Substitutions in a nanobody against a Sphingomonadales acyl carrier protein

Target, acyl carrier protein from Sphingomonadales: MSSDPQTGSVVETSATDTDATLRAILRDVLALDAAKVASFDADTGLFGYLPELDSMAVAGLLTEMEDRLDIIIDDDEVDGEMLETYGALLAFSEAKRGQ

Starting nanobody binder, numbered sequentially along its chain: QVQLQESGGGLVQAGGSLRLSCTASGRTFRPALNGWFRQAPGKEREFVATVIVNLDFTDYADSVKGRFTISRDNAKNTVYLQMNSLKPEDTAVYYCAANERILPPTEGGYEYWGQGTQVTVSS

A model of the two together, with the target as the first chain:
């Protein structure tokens, strides 16, 4: 289990913390409406589907993921499968945090 | 140490095409990010095109979309800029750029730069 370091309220563990944090990162980096990001599910397309996810946003997303999830992302790990859907990105994030 | 060398510049008539090449030297250079910039006389250097290599994700300045195509030959460690439907406004020194990290594809996001190649489009 893990905690959400951004709040002084209820602490959740593991996948819930990662899911909530990742949605916040996407909202902030892509300047998306909070309601839109909250509606993302595992099949929601990201790379190639969201016009907001341009080359600037990809770089920002990776930086924010490293900072806010406290993980290290090697550039050779970044590929189209990892970024294809919200589910894939969440799974990657959870795997990196379990290391 | 990485060295980038551009080629393929020259004089071309408006409406014509030109392909720029940029070859990276260095024994183990593996760019994550390649880009092209250009600088016209009296103007600041401006972004033209980028590719994030592992995503095959390309992005272009609005002024060149639909006319220019960035591509890459990984075996030759070479990035290309195919320039079609050239206009006098495309006249500039063109620079290739690269980084081994994925950073924002602005001028500051590239660690390695070529010497530039002149492209002149006559009316």
């Amino acid at each position: 289990m893990s905690s959400d370091p951004q709040t002084g309220s209820v602490v959740e563990t593991s996948a819930t913390d990662t899911d909530a944090t990742l949605r916040a990162i996407l909202r902030d980096v892509l300047a998306l409406d909070a309601a839109k990001v909250a509606s993302f599910d595992a099949d929601t397309g990201l790379f190639g589907y969201l016009p907001e996810l341009d080359s600037m946003a990809v770089a920002g997303l990776l930086t924010e993921m490293e900072d806010r999830l406290d993980i290290i992302i090697d550039d050779d790990e970044v590929d189209g499968e990892m970024l294809e859907t919200y589910g894939a990105l969440l799974a990657f994030s959870e795997a990196k945090r379990g290391q | 140490q990485v060295q980038l060398q551009e080629s393929g510049g020259g004089l071309v008539q408006a409406g014509g095409s030109l392909r720029l090449s940029c070859t990276a030297s260095g024994r183990t250079f593996r760019p994550a990010l390649n880009g092209w910039f250009r600088q016209a006389p009296g103007k600041e250097r401006e972004f033209v095109a980028t590719v994030i290599v592992n995503l095959d994700f390309t992005d272009y300045a609005d002024s060149v979309k639909g006319r220019f195509t960035i591509s890459r030959d990984n075996a030759k460690n070479t990035v290309y800029l195919q320039m079609n439907s050239l206009k006098p406004e495309d006249t500039a020194v063109y620079y290739c750029a690269a980084n081994e990290r994925i950073l924002p594809p602005t001028e500051g996001g590239y660690e390695y730069w070529g010497q530039g190649t002149q492209v002149t489009v006559s009316s």

All structures and changes in binding described here were computed, and none was checked by experiment.

Trial 1. The starting design, the first incumbent, received T50A and L55E in CDR2 and P104A in CDR3. T50 had grazed target S55, L55 had packed against target F47, V78, D79 and L83, and P104 against target M56 and A59. Predicted binding worsened sharply, and the incumbent stayed. No reliable pose emerged. A glutamate among greasy side chains and beside an aspartate is a plausible culprit, although the substitutions were not separated.

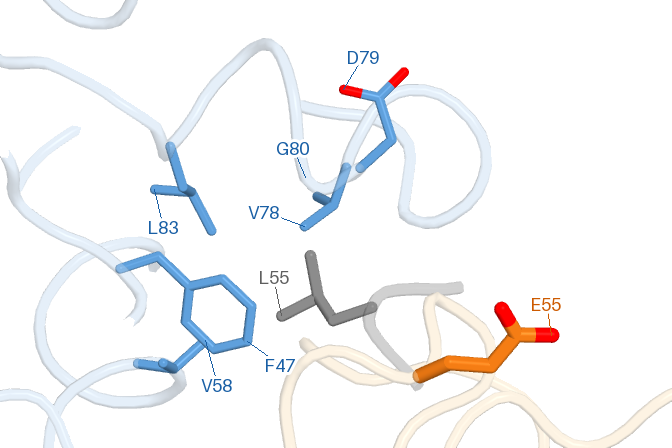
L55E overlaid on the incumbent's pose near target F47, V78, D79 and L83, with the old side chain gray, the new one orange and target residues blue. Only one of the repeated predictions is pictured each time, with dashes for its possible hydrogen bonds; a bond that most other predictions lack is treated as absent in the text.

Trial 2. This trial combined L33Q in CDR1, F57L in CDR2 and P104G in CDR3. L33 had no lasting target contact, F57 lay against target F47, D54 and S55, and P104 against target M56 and A59. Modelled binding improved, and all three were carried forward. Q33 stayed clear of the target, while L57 kept the old contacts and also reached target V58. G104 only skimmed target S55, M56 and A59, and binder P105 lost its packing on target S55. Leucine may fit better than a flat ring, or glycine may relax the loop, but no single substitution can be credited.

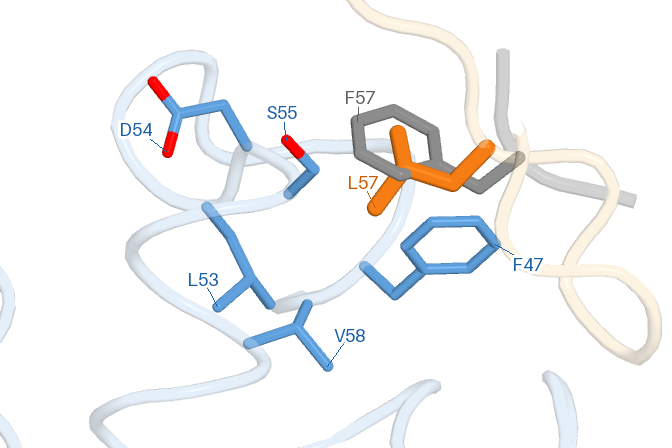
F57L beside target F47, D54, S55 and V58.

Trial 3. N54W replaced a CDR2 asparagine that hydrogen-bonded to the backbone of target V78. The variant was predicted to engage the target far less tightly than the incumbent and was dropped. It could not be placed with confidence. A small amide suits an exposed stretch of backbone, and the bulky indole probably could not make the same bond in the same space.

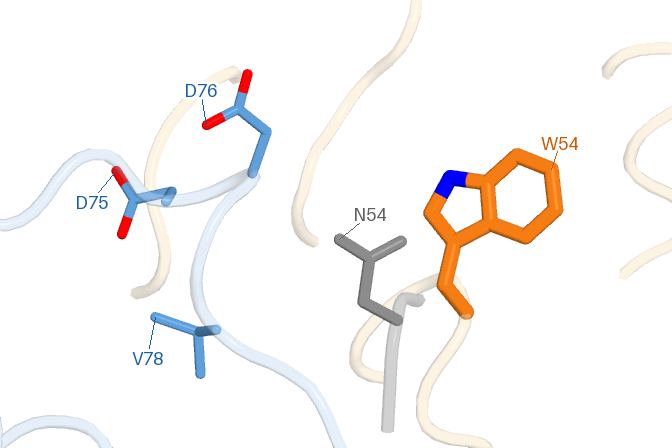
N54W overlaid on the incumbent's pose near target D75, D76 and V78.

Trial 4. L103K changed a CDR3 leucine that only brushed target S55 and A59. Computed binding improved, and this variant became the incumbent. K103 made just a light contact with target A59, so the contacts do not explain the gain. The target is rich in acidic residues, and a positive charge at the rim may have helped from a distance.

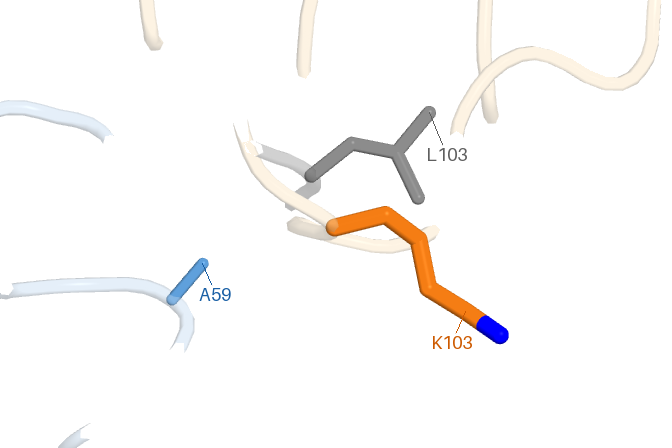
L103K next to target A59.

Trial 5. L57N was joined by R101K and K103R, both in CDR3. L57 had rested on target F47, D54 and S55, R101 had formed salt bridges with target E66 and D75, and K103 had grazed target A59. Binding was expected to be much weaker than the incumbent's, so none was kept. The model found no convincing pose. Both CDR3 substitutions preserved charge, which casts suspicion on the polar asparagine facing target F47, though this trial alone could not settle it.

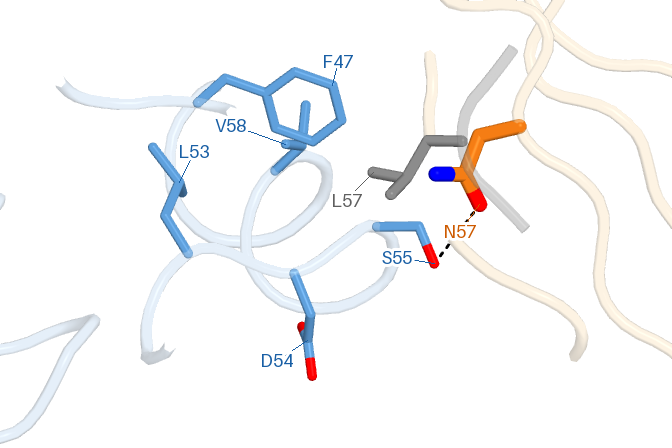
L57N near target F47, D54, S55 and V58.

Trial 6. N54R, R101K and I102T came together. N54 had bonded to the backbone of target V78, and R101 had paired with target E66 and D75. I102, in CDR3, had packed on target A59, L62 and V78 while hydrogen-bonding through its backbone to target D75. The variant was predicted to associate far less readily, and the incumbent stood. Its pose was uncertain. Arginine may be too long for the asparagine's bond, and threonine offers a hydrophobic patch less nonpolar surface, so either could have been responsible.

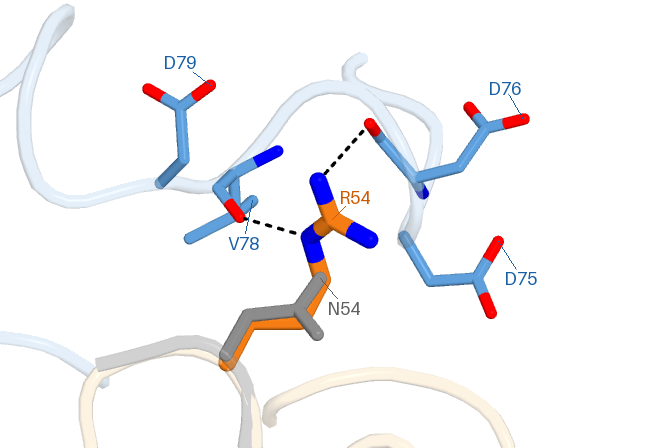
N54R near target D75, D76, V78 and D79.

Trial 7. Q33A shortened a CDR1 residue that made no persistent contact with the target. Predicted binding worsened, and Q33 was retained. A33 also stayed out of contact, while binder I102 gained packing against target D75. The contacts do not account for the loss. Position 33 may act indirectly by supporting the binding loops.

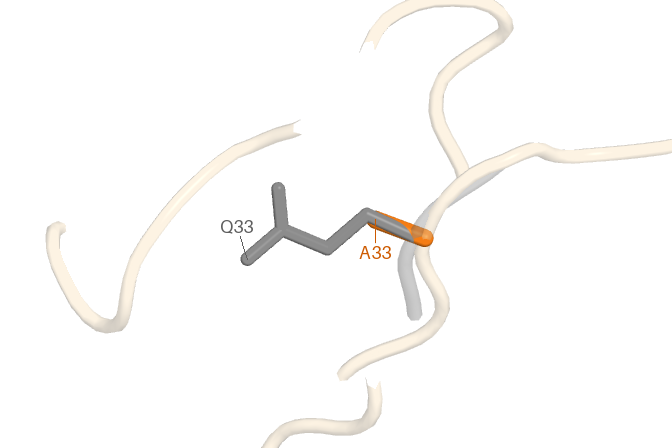
Q33A, with no target residue close enough to be drawn.

Trial 8. I52N altered a CDR2 isoleucine that packed on target S55 and V58, both in a helix. Modelled binding deteriorated greatly, and the substitution was discarded. No dependable pose was found. Asparagine is not much smaller than isoleucine but is polar, so the likely cost was the loss of nonpolar packing against the target's valine.

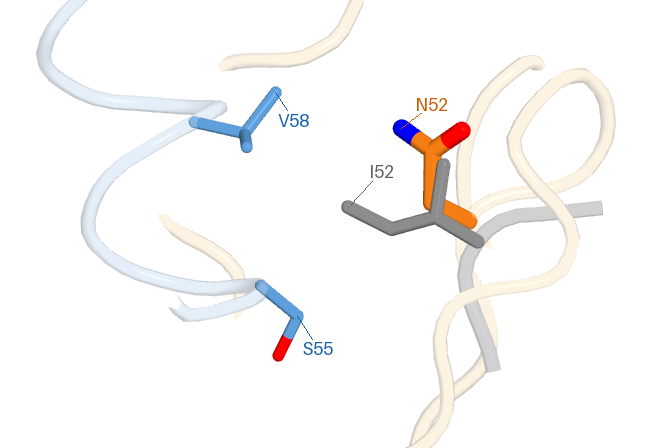
I52N beside target S55 and V58.

Trial 9. R101F and P105L were both in CDR3, where R101 had bridged to target E66 and D75 and P105 had packed on target M56. The pair was predicted to bind far less tightly than the incumbent and was set aside. The complex could not be modelled confidently. Phenylalanine put a nonpolar ring near acidic groups, and leucine removed proline's restraint on the backbone, but their effects could not be told apart.

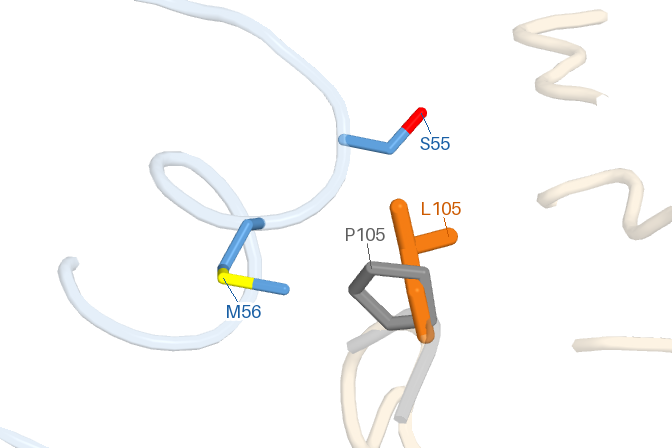
P105L near target S55 and M56.

Trial 10. N54F and P105F introduced aromatic rings in place of the asparagine bonded to the backbone of target V78 and the proline lying on target M56. Computed binding suffered heavily, leaving the incumbent unchanged. There was no trustworthy pose. A phenylalanine side chain cannot supply the hydrogen bond, which agrees with the N54W result, although the lost proline may also have mattered.

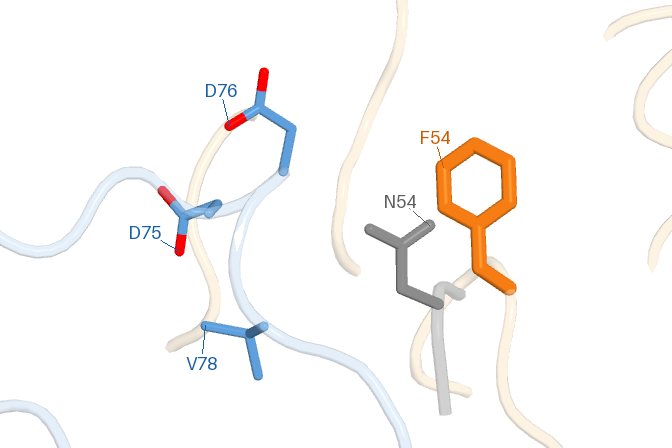
N54F overlaid on the incumbent's pose near target D75, D76 and V78.

Trial 11. L57N was now tried alone, replacing the leucine that lay against target F47, D54 and S55. Expected binding was far weaker than the incumbent's, and L57 stayed. Again no pose was well defined, so this substitution was enough to account for trial 5. Both phenylalanine and leucine had supported an interface here, suggesting that target F47 needs a hydrophobic partner.

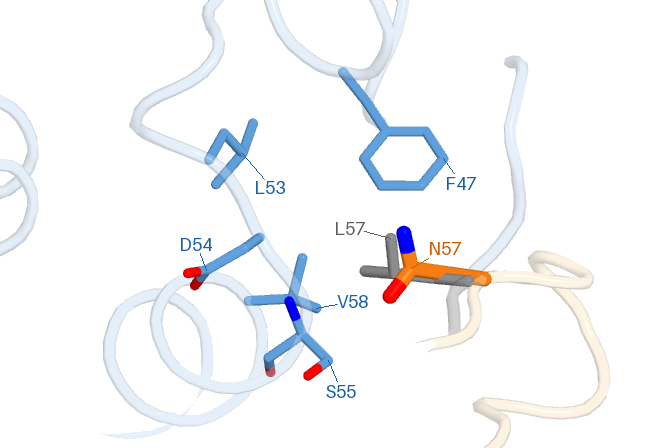
L57N on its own, near target F47, D54, S55 and V58.

Trial 12. I52F, R101W and G104H each added a ring. I52 had packed on target S55 and V58, R101 had paired with target E66 and D75, and G104 had skimmed target S55 and A59. The variant was predicted to associate much less readily and was not kept. Its placement was unresolved. Crowding against the target helix at position 52 or 104 is plausible, but no one substitution was isolated.

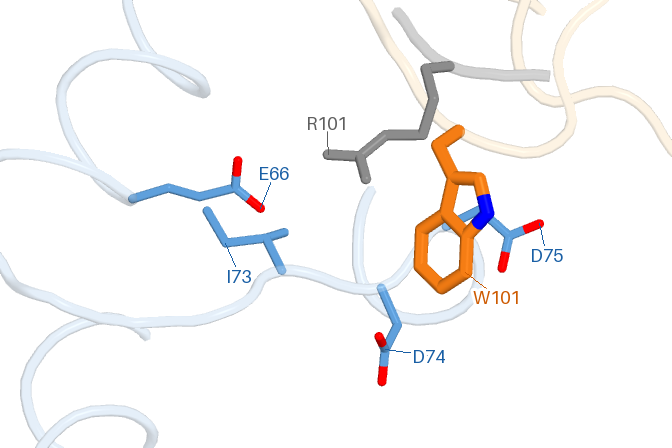
R101W near target E66, I73, D74 and D75.

Trial 13. I52R put a long, charged side chain where isoleucine had met target S55 and V58. Predicted binding worsened greatly, and the incumbent remained. No credible pose was obtained. Together with I52N, this suggests that the position needs compact nonpolar packing. Even on an acidic target, a positive charge probably costs too much when pressed against a valine.

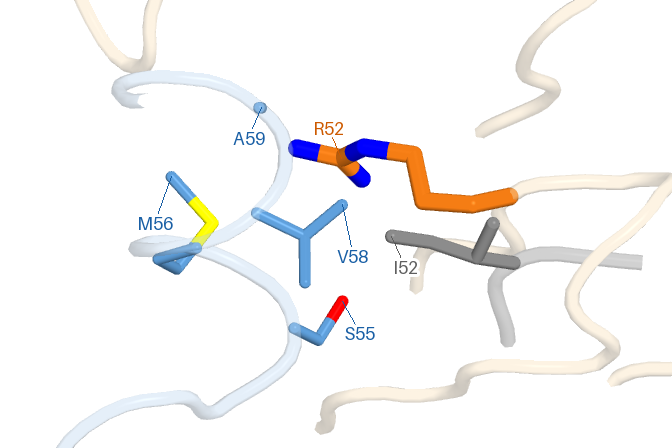
I52R near target S55, M56, V58 and A59.

Trial 14. This trial paired I102N with G104L. I102 had covered target A59, L62 and V78, with a backbone hydrogen bond to target D75, and G104 had lightly touched target S55 and A59. Modelled binding deteriorated sharply, and both were dropped. The pose could not be established. As in trial 6, a polar residue at 102 may have left the hydrophobic patch poorly covered, though leucine at 104 could also have distorted the loop.

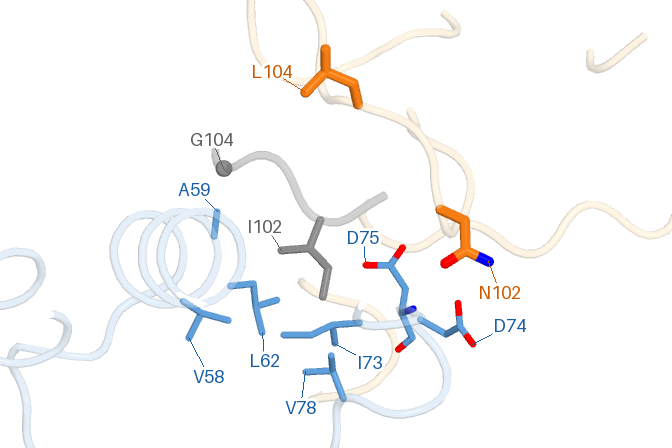
I102N and G104L overlaid on the incumbent's pose near target V58, A59, L62, D75 and V78.

Trial 15. D59N in CDR2 came with R101Y. Binder D59 had sat close to the like charge of target D54, packed on target S55 and hydrogen-bonded to both that serine's side chain and its backbone. R101 had bridged to target E66 and D75. The variant was predicted to engage the target far less tightly and was not adopted. It yielded no reliable pose. Any relief of repulsion may have been outweighed by weaker hydrogen bonds, but the tyrosine clouds that reading.

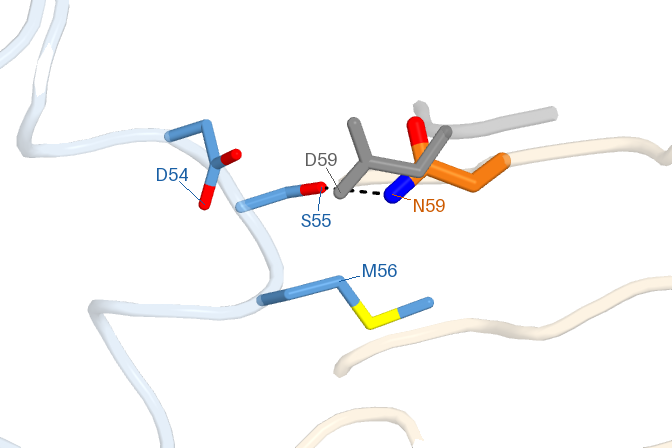
D59N beside target D54, S55 and M56.

Trial 16. D59H changed only the aspartate that gripped target S55 and lay near target D54. Computed binding suffered badly, so D59 was kept. The variant had no well-supported pose. A carboxylate can accept hydrogen bonds from a serine hydroxyl and a backbone NH at once, a geometry histidine probably could not copy. Those bonds appeared to matter more than the nearby like charge.

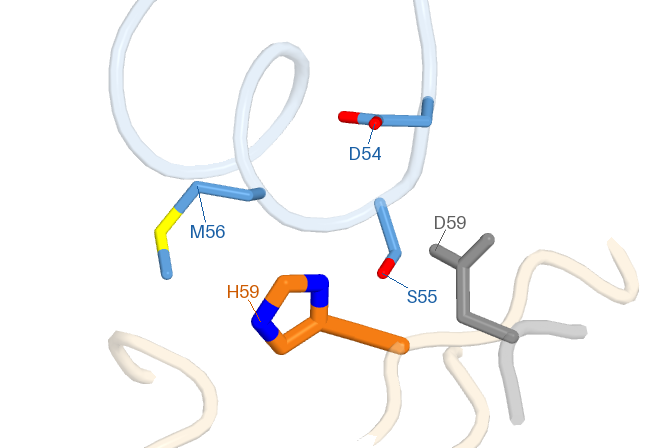
D59H beside target D54, S55 and M56.

Trial 17. E100K and R101A changed neighbouring CDR3 residues. E100 had grazed target D75, and R101 had formed salt bridges with target E66 and D75. Binding was expected to be stronger than the incumbent's, and both were carried forward. K100 and A101 each touched target D75 only lightly, and the salt bridges were gone. They were therefore dispensable in this setting, which cautions against blaming their loss for earlier results. The pair raised the binder's net charge, which may have suited the acidic surface.

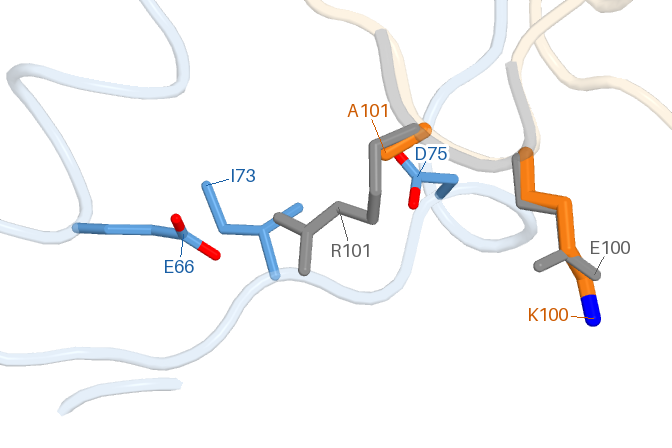
E100K and R101A near target E66, I73 and D75.

Trial 18. P105I replaced the proline that packed on target M56. The variant was predicted to associate far less readily, and the incumbent was unchanged. I105 merely brushed target S55 and M56. Since isoleucine is also hydrophobic, proline's shape and its hold on the CDR3 backbone were probably what counted, which would also fit the variants carrying leucine or phenylalanine here.

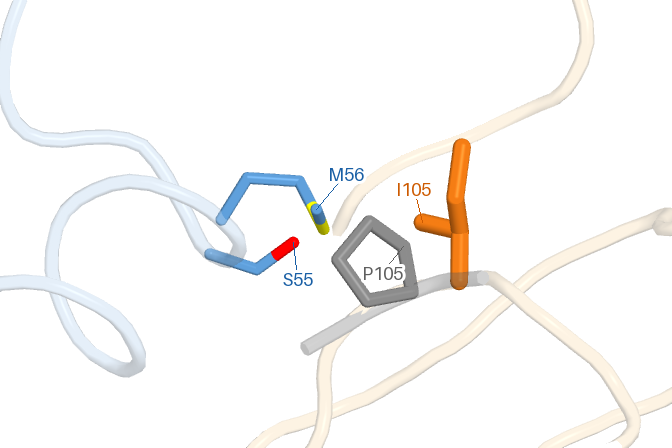
P105I near target S55 and M56.

Trial 19. K100E restored the original glutamate in place of a lysine that lightly touched target D75, leaving A101 as it was. Predicted binding worsened, and K100 was kept. E100 made the same faint contact, so the likely difference was electrostatic, with a negative charge disfavoured near the target's aspartates. This isolated a benefit of lysine over glutamate at 100, while the separate effect of R101A remained unknown.

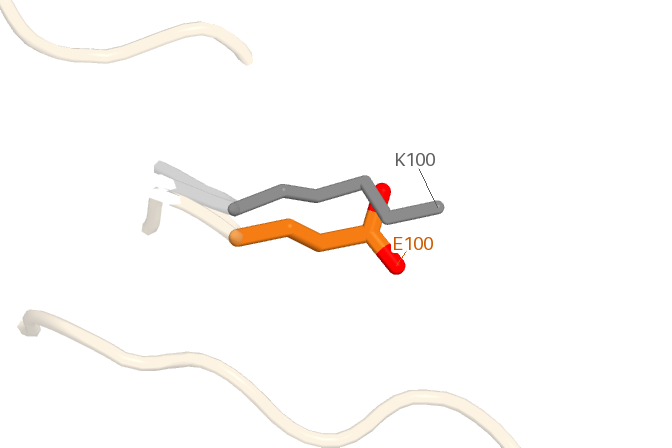
K100E, with no target residue close enough to be drawn.

The best design overall came from trial 17 and carried L33Q, F57L, E100K, R101A, L103K and P104G. It had a confidently modelled interface and was predicted to bind far better than the starting design.

Final binder: QVQLQESGGGLVQAGGSLRLSCTASGRTFRPAQNGWFRQAPGKEREFVATVIVNLDLTDYADSVKGRFTISRDNAKNTVYLQMNSLKPEDTAVYYCAANKAIKGPTEGGYEYWGQGTQVTVSS

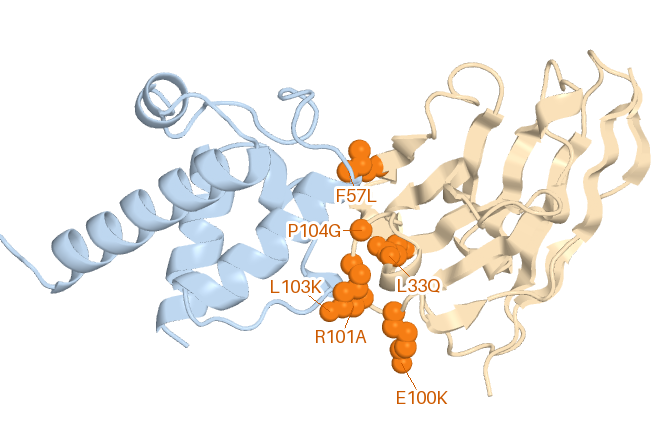
The whole final complex, with the target pale blue, the binder pale orange and the side chains that differ from the start shown as orange spheres.

For this target, the predictions favor a hydrophobic centre made of aliphatic side chains. Binder I52 covers target S55 and V58, L57 lies against target F47, D54, S55 and V58, and L55 meets target F47, V58, V78, D79 and L83. From CDR3, I102 packs on target A59, L62 and V78, and P105 on target M56, while A32 in CDR1 rests against target D75. Single substitutions support the choices at 52, 57 and 105. The case for 55 and 102 rests on contacts and combined substitutions, and 32 was never varied.

The predictions also favor short polar side chains at two anchors, binder N54 for the backbone of target V78 and binder D59 for target S55. At the rim they favor lysine at binder positions 100 and 103, even without salt bridges, and they prefer glutamine to alanine at 33. They argue against polar or charged residues in the hydrophobic centre, bulky replacements at either anchor, glutamate at 100 and loss of the proline at 105.